# Changing a nanobody's interface with an archaeal winged helix-turn-helix regulator

The target is a winged helix-turn-helix transcriptional regulator from a Candidatus Aenigmatarchaeota archaeon, or possibly one domain of it.

Target sequence: MIVDKKEIILKILREHPDGLTIQEISKLGKMSRITATIYIHELLGEGKVVERKIGAYRLLYLKEKYLESVKEKEIIEKIKEKIK

Starting nanobody (VHH): EVQLVESGGGLVQPGGSLRLSCAASGFTISSDAMSWVRQAPGKGLEWIGVIYTDGTTDYNPSLKSLVTISRDNSKNTLYLQMNSLRAEDTATYYCARDAGQNSDDDNLDDIIWGQGTTVTVSS

In silico complex, binder last:
């Protein structure tokens, strides 16, 4: 094995800043769902990845991309409240 | 009703070998990717390897020289052969019904875990 599976997951999340499910990550990274789950759980514990539950889905983000997305959403919601 | 039952754990001396079994019921093991995972006392889960429906395998590179995954479809049973065991291989070993890299199922409730079997390697 030439490339670390954790590095594969980080690369995928960097390329998809809007978030991905574990299933999508496992497919893109060519690994089983349990393999992806274990390494994602390690990355969550290391603070490099964050998870957000949206309905029935659990979306995973590179931590830096998630923080950027949250700030943009908060700004948009504040603007919507002022227009009302 | 889907079930996985691990067996074959126990006490083994360093350098020894052990074969774990995972008996499946409620589904055909060759229809799904199947995985072995372990958890040492006080540690997180460590992936061991997976066998896909076509029989190909992929292993944790740190364990690849020590383990072999196989299955016997006539007995609906998954196996983990472990060799050259060390004290750090002491753990509870779990088999699981996995979802392969080509699965289109986005629902996480398809993964089924066994109860685990404990291997103790005494130094």
């Amino acid at each position: 094995m030439i490339v670390d599976k954790k590095e594969i997951i980080l690369k995928i999340l960097r390329e998809h800043p809007d978030g991905l499910t574990i299933q999508e990550i496992s497919k893109l990274g060519k690994m089983s769902r349990i393999t992806a789950t274990i390494y994602i759980h390690e990355l969550l514990g290391e603070g490099k990845v964050v998870e957000r539950k949206i309905g029935a889905y659990r979306l995973l983000y590179l931590k830096e991309k998630y923080l950027e997305s949250v700030k943009e959403k908060e700004i948009i919601e504040k603007i919507k409240e002022k227009i009302k | 009703e889907v079930q996985l039952v691990e067996s074959g754990g126990g006490l083994v001396q360093p350098g020894g070998s052990l074969r774990l079994s995972c008996a499946a019921s409620g589904f055909t093991i060759s229809s799904d990717a199947m995985s072995w995972v372990r958890q040492a006392p006080g540690k997180g889960l460590e992936w061991i390897g997976v066998i896909y429906t076509d029989g190909t395998t992929d292993y944790n590179p740190s364990l690849k020289s020590l383990v072999t995954i196989s299955r016997d479809n006539s007995k609906n049973t998954l196996y983990l052969q472990m060799n050259s065991l060390r004290a750090e291989d002491t753990a509870t070993y779990y088999c699981a019904r996995d979802a392969g890299q080509n699965s289109d199922d986005d629902n996480l409730d398809d993964i089924i875990w066994g109860q685990g079997t404990t291997v103790t390697v005494s130094s």

Numbering runs sequentially along each chain, with no antibody scheme. All structures and binding effects here are computed predictions, and none has been measured.

The site is mostly helical. Target I34 meets binder D98, I111 and W113, while target I38 lies against the binder's framework residues V37, L45 and W47. W47 also touches target K5, T35 and Y39, and hydrogen-bonds to T35.

Polar contacts border this patch. In the binder's CDR2, D58 forms a salt bridge with target K5, and Y52 hydrogen-bonds to the backbone of target S32. CDR3 runs along target residues K30 to I34 and reaches target Q23 and K27.

Each mutant is made from, and compared with, the best design so far, which I call the template.

## D105N/I111W

The predicted interaction between the target and the D105N/I111W mutant suffers. In the template, the backbone of binder D105 hydrogen-bonds to target Q23 and R33, and binder I111 rests against target R33 and I34. The mutant cannot be placed reliably, so its contacts are unknown. Tryptophan may be too bulky here, or removing a negative charge near an arginine may be costly.

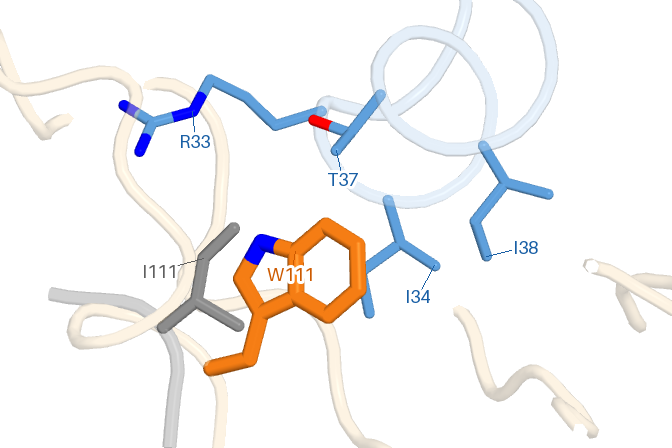
Binder I111W beside target R33, I34, T37 and I38, with the old side chain gray, the new one orange and target residues blue. The close-ups each come from a single predicted structure, whose polar contacts are dashed; only those that persist from model to model count as bonds in the text.

## D58S/D98A

For D58S/D98A, the call is worse predicted binding. Binder D58 pairs with target K5, while binder D98 hydrogen-bonds to target S32 and the backbone of target R33 and I34. A carboxylate suits such a spot at the start of a helix, where backbone NH groups need partners. Alanine cannot supply those bonds, and serine cannot form a salt bridge. No dependable complex emerges, and either loss could be responsible.

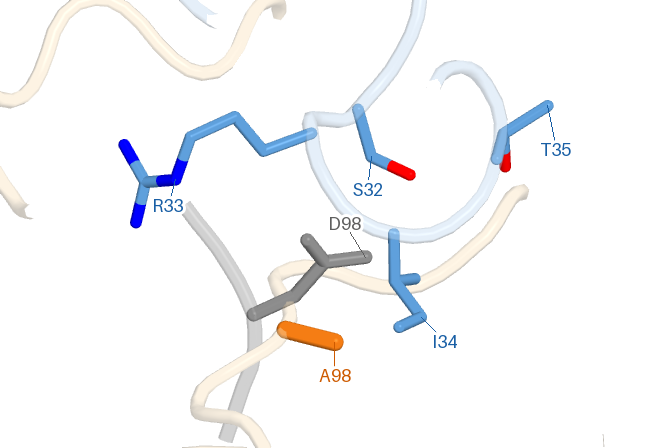
Binder D98A with target S32, R33, I34 and T35.

## D58S/R97L

Given D58S/R97L, modelled binding to the target drops. Serine again removes the charge facing target K5, and leucine replaces binder R97, which only grazes target I34. The binding geometry becomes uncertain even with binder D98 intact. That casts suspicion on D58S, although R97L could also disturb the base of CDR3.

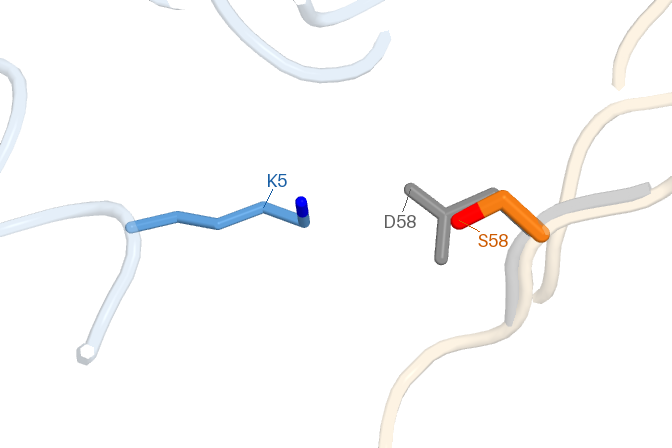
Binder D58S near target K5, with the mutant laid onto the template's pose.

## D98V/N107W

Next is D98V/N107W, which is predicted to bind more loosely than the template. Valine is close to aspartate in size, but its side chain cannot hydrogen-bond to target S32 or the neighboring backbone. Binder N107, which just brushes target R33, becomes much larger. Lost hydrogen bonding is a plausible cause, but there is no trustworthy mutant structure to check it against.

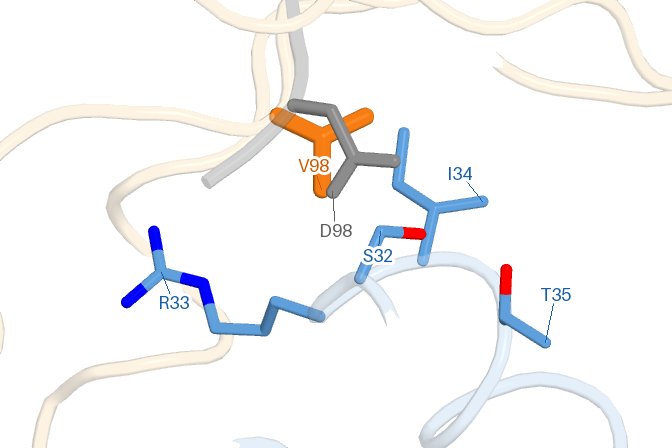
Binder D98V overlaid on the template's pose, with target S32, R33, I34 and T35.

## N107Q/D110W

If we introduce N107Q/D110W, we can expect looser binding. Binder N107 has only marginal contact with target R33, and binder D110 has no lasting partner on the target. Even so, the mutant has no well-defined placement. The template's contacts do not explain this result.

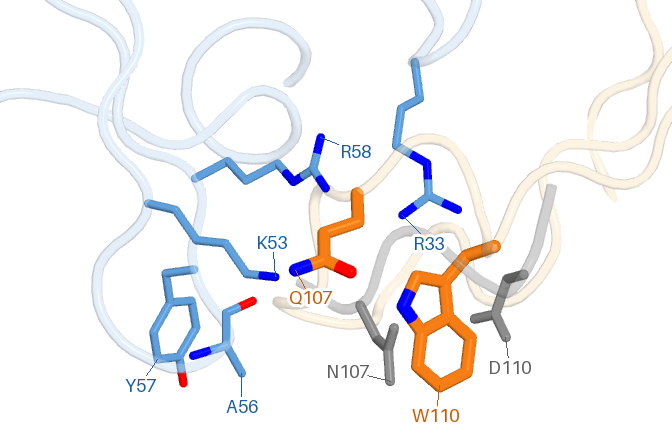
Binder N107Q/D110W overlaid on the template's pose, with target R33, K53, A56, Y57 and R58.

## D58T/A96M

With D58T/A96M, the modelled interaction suffers. Threonine, like serine, lacks the charge to pair with target K5. Binder A96 is only just within reach of target I34, and methionine may need more room than this position offers. Both explanations are inferences, since the mutant's pose is unreliable. The starting design remains the template.

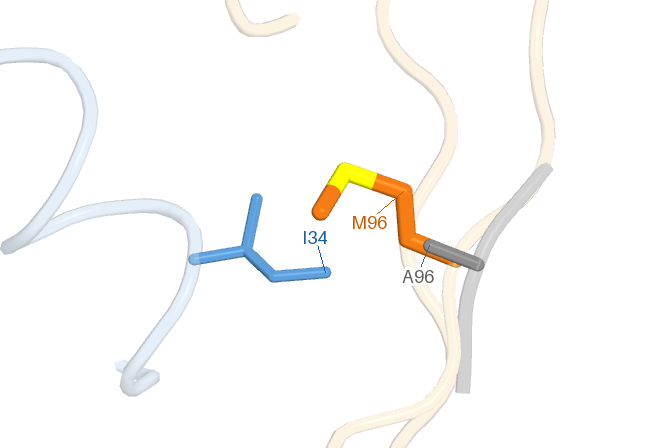
Binder A96M near target I34, with the mutant laid onto the template's pose.

## Q101S/D110K

The call on Q101S/D110K is far better predicted binding. Binder S101 lies against target K30 and M31, as glutamine does before the change, and binder K110, like the aspartate it replaces, makes no consistent target contact.

These contacts leave the large gain unexplained. A smaller residue may fit the target loop more easily, or the charge reversal may alter the shape CDR3 prefers. Neither change is tested alone, and both carry forward into the new template.

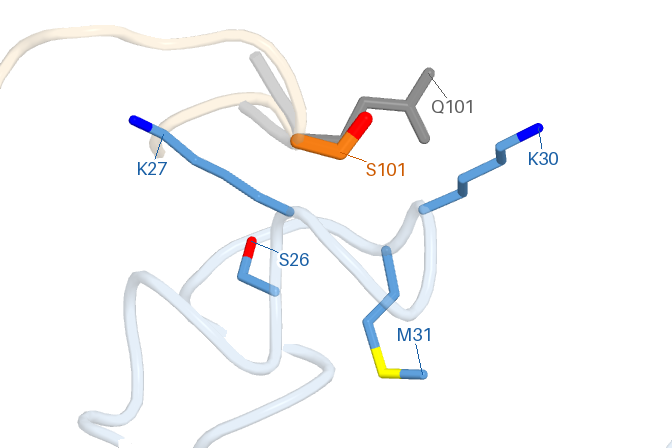
Binder Q101S with target S26, K27, K30 and M31.

## S31K/D105S

Computed binding stays about level with S31K/D105S. Binder position 31, in CDR1, has no regular target contact as either serine or lysine. In the current template, binder D105 hydrogen-bonds through its backbone to target R33. S105 keeps that bond and also reaches target Q23. A backbone contact can survive a side-chain swap, which may explain the tolerance. Neither change is kept.

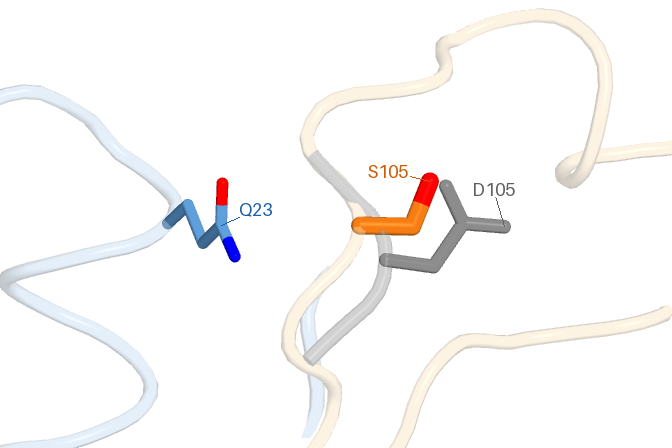
Binder D105S with target Q23.

## D98Q/L108D

Here the mutant is D98Q/L108D, predicted to be a far looser binder than the template. Binder L108 has no persistent target contact in this template, whereas binder D98 still holds target S32, R33 and I34. Glutamine can hydrogen-bond, but it is neutral and longer, so it may fit the start of the helix poorly. With no reliable pose and a second change present, that remains an inference.

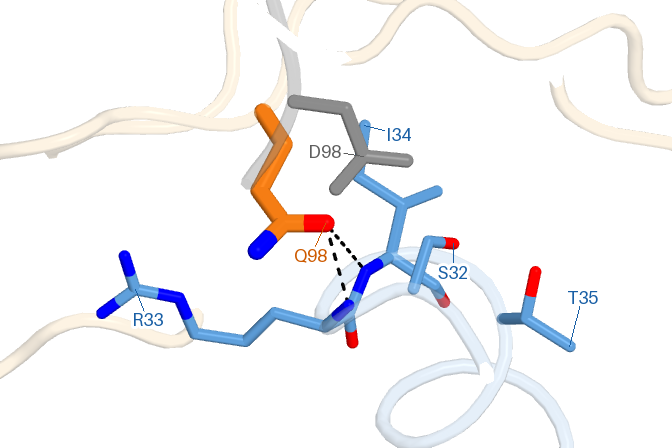
Binder D98Q with target S32, R33, I34 and T35.

## S101P/L108D

If we introduce S101P/L108D, the prediction is tighter binding. Binder P101 keeps the packing against target K30 and M31, and binder D108 gains a salt bridge with target R33 where leucine has no stable partner. Elsewhere, the salt bridge between binder D104 and target K27 is lost.

Proline may stiffen CDR3 in a useful shape, and the new charge pair may help anchor it, but their contributions cannot be separated. Since L108D is accommodated here, D98Q looks the likelier culprit in the previous mutant. The template now carries P101, D108 and K110.

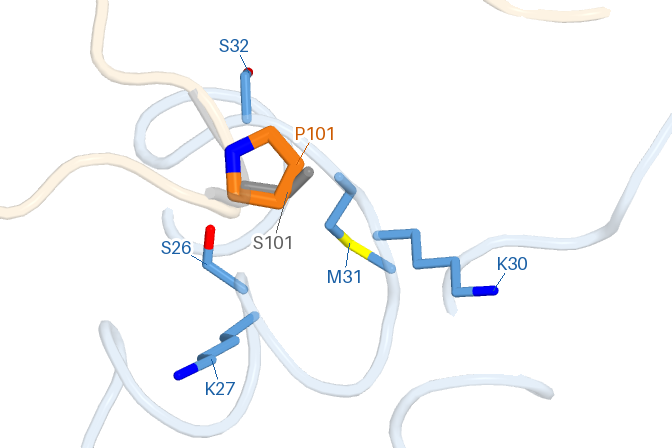
Binder S101P with target S26, K27, K30, M31 and S32.

## Y52N/N107F

The computed interaction between the target and the Y52N/N107F mutant weakens. Binder Y52 sits against target S32 and hydrogen-bonds to its backbone, and the shorter asparagine maintains neither contact. Binder F107 packs against target R33 and I34, where N107 only skims R33. The added packing apparently fails to offset the loss of tyrosine, or brings a cost of its own.

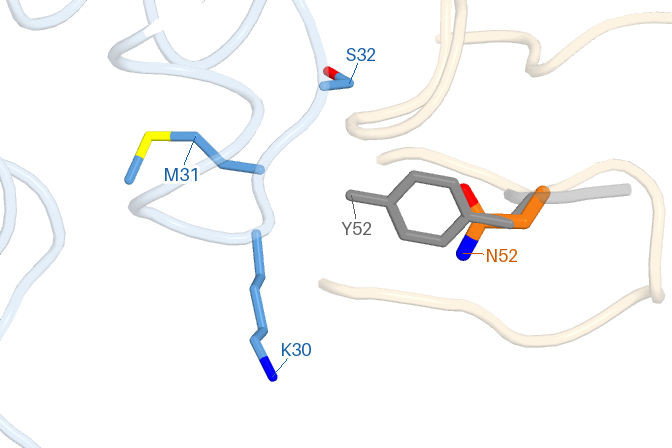
Binder Y52N with target K30, M31 and S32.

## D54G/A99Q

For D54G/A99Q, the call is little difference in predicted binding. Binder position 54 does not engage the target steadily before or after. Binder Q99 retains the backbone-to-backbone hydrogen bond with target R33 but loses alanine's packing against it, suggesting that this packing is dispensable. The template is unchanged.

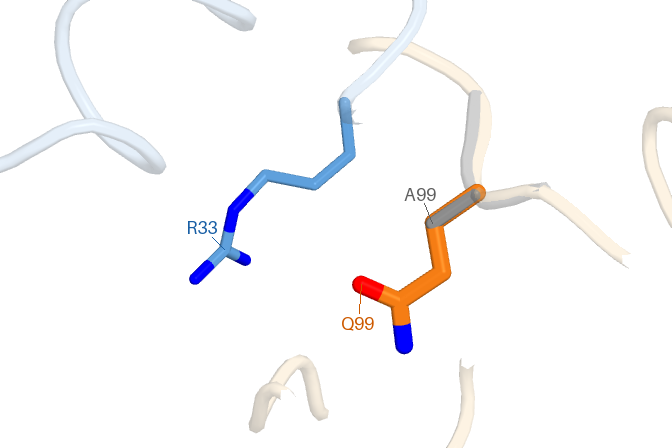
Binder A99Q with target R33.

## T57L/A99Q

Given T57L/A99Q, modelled binding holds roughly level. Neither threonine nor leucine at binder position 57 finds a lasting target contact, and binder Q99 again keeps the main-chain bond to target R33. A similar result with a different companion supports the view that position 99 tolerates glutamine. Neither change carries forward.

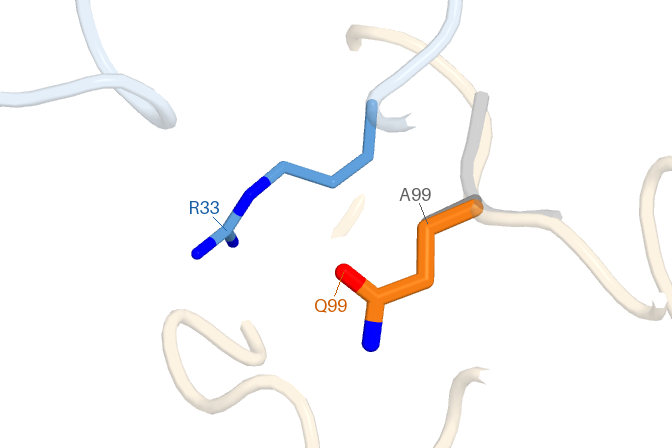
Binder A99Q beside target R33.

## D58E/D98R

Now consider D58E/D98R, which is expected to bind far more loosely than the template. Glutamate preserves the charge facing target K5 but lengthens the side chain. Arginine puts a long, positive group where binder D98 accepts hydrogen bonds from the backbone of target R33 and I34. That is the more obvious chemical mismatch, though the complex cannot be modelled with confidence and D58E may contribute.

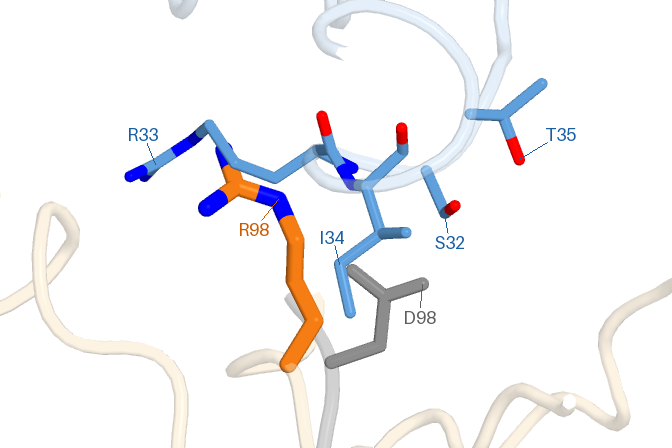
Binder D98R overlaid on the template's pose, with target S32, R33, I34 and T35.

## Y52S/N107W

Introducing Y52S/N107W gives looser predicted binding. Binder S52 loses tyrosine's hydrogen bond and packing at target S32. Binder W107 settles against target R33, and the backbone of binder S103 gains a hydrogen bond to the same arginine.

As with Y52N/N107F, new contacts accompany a poorer result. Losing tyrosine is a reasonable explanation, but both mutants also put an aromatic residue at binder position 107, so the effects remain entangled.

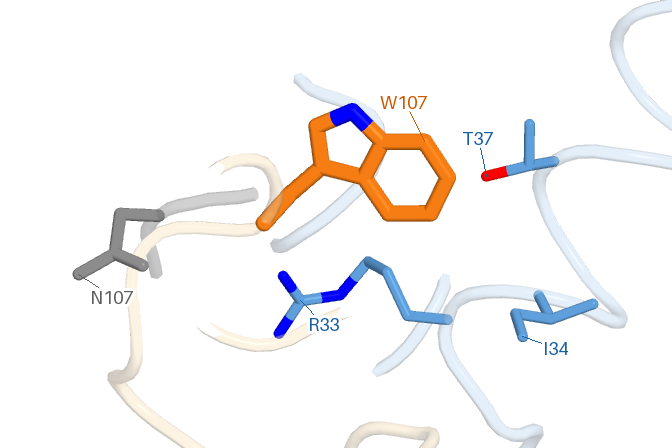
Binder N107W with target R33, I34 and T37.

## T57L/S103Y

The predicted interaction is essentially unaffected by T57L/S103Y. Binder L57 again has no consistent target partner. Binder S103 lightly touches target Q23, whereas Y103 hydrogen-bonds through its backbone to target R33. That bond brings no clear overall benefit, and the template stays.

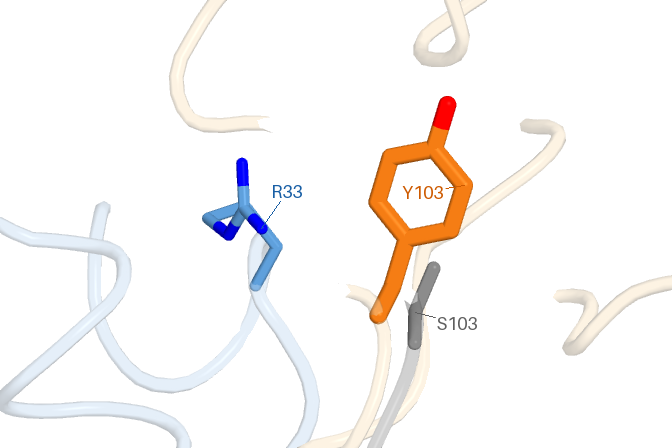
Binder S103Y with target R33.

## The resulting design

The best design overall is the S101P/L108D mutant, which differs from the start by Q101P/L108D/D110K. It is predicted to bind far better than the starting nanobody, and its interface is modelled with confidence.

Final sequence: EVQLVESGGGLVQPGGSLRLSCAASGFTISSDAMSWVRQAPGKGLEWIGVIYTDGTTDYNPSLKSLVTISRDNSKNTLYLQMNSLRAEDTATYYCARDAGPNSDDDNDDKIIWGQGTTVTVSS

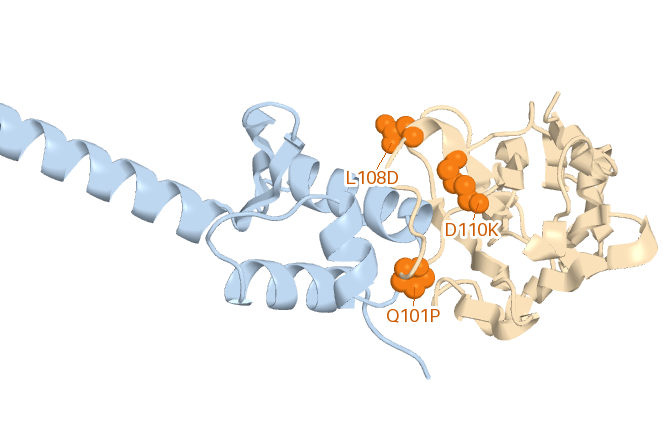
The whole final complex, with the target pale blue, the binder pale orange and the side chains that differ from the start as orange spheres.

## What this target wants from a binder

The predictions favor a binder that covers the target's hydrophobic helix face. Binder V37 and W47 meet target I38, binder I111 and W113 meet target I34, and binder P61 touches target I2. Of these, only I111 is varied, so their roles rest mainly on the modelled structure.

Around that patch, the favored designs keep a short carboxylate at binder position 98 for target S32 and the adjoining backbone, an aspartate at binder 58 for target K5, and a tyrosine at binder 52 for target S32. Every mutant replacing one of these fares worse, though always with a second change present.

In the binder's CDR3, the best predicted combination has a compact proline at 101 against target K30 and M31, an aspartate at 108 facing target R33, and a lysine at 110 whose role is unexplained. Binder positions 99 and 105 hydrogen-bond through their backbones and appear to tolerate glutamine and serine, respectively.

The predictions argue against trading the polar anchors for extra packing. They also give no support to added bulk at binder positions 96, 107 or 111, or to tryptophan at 110.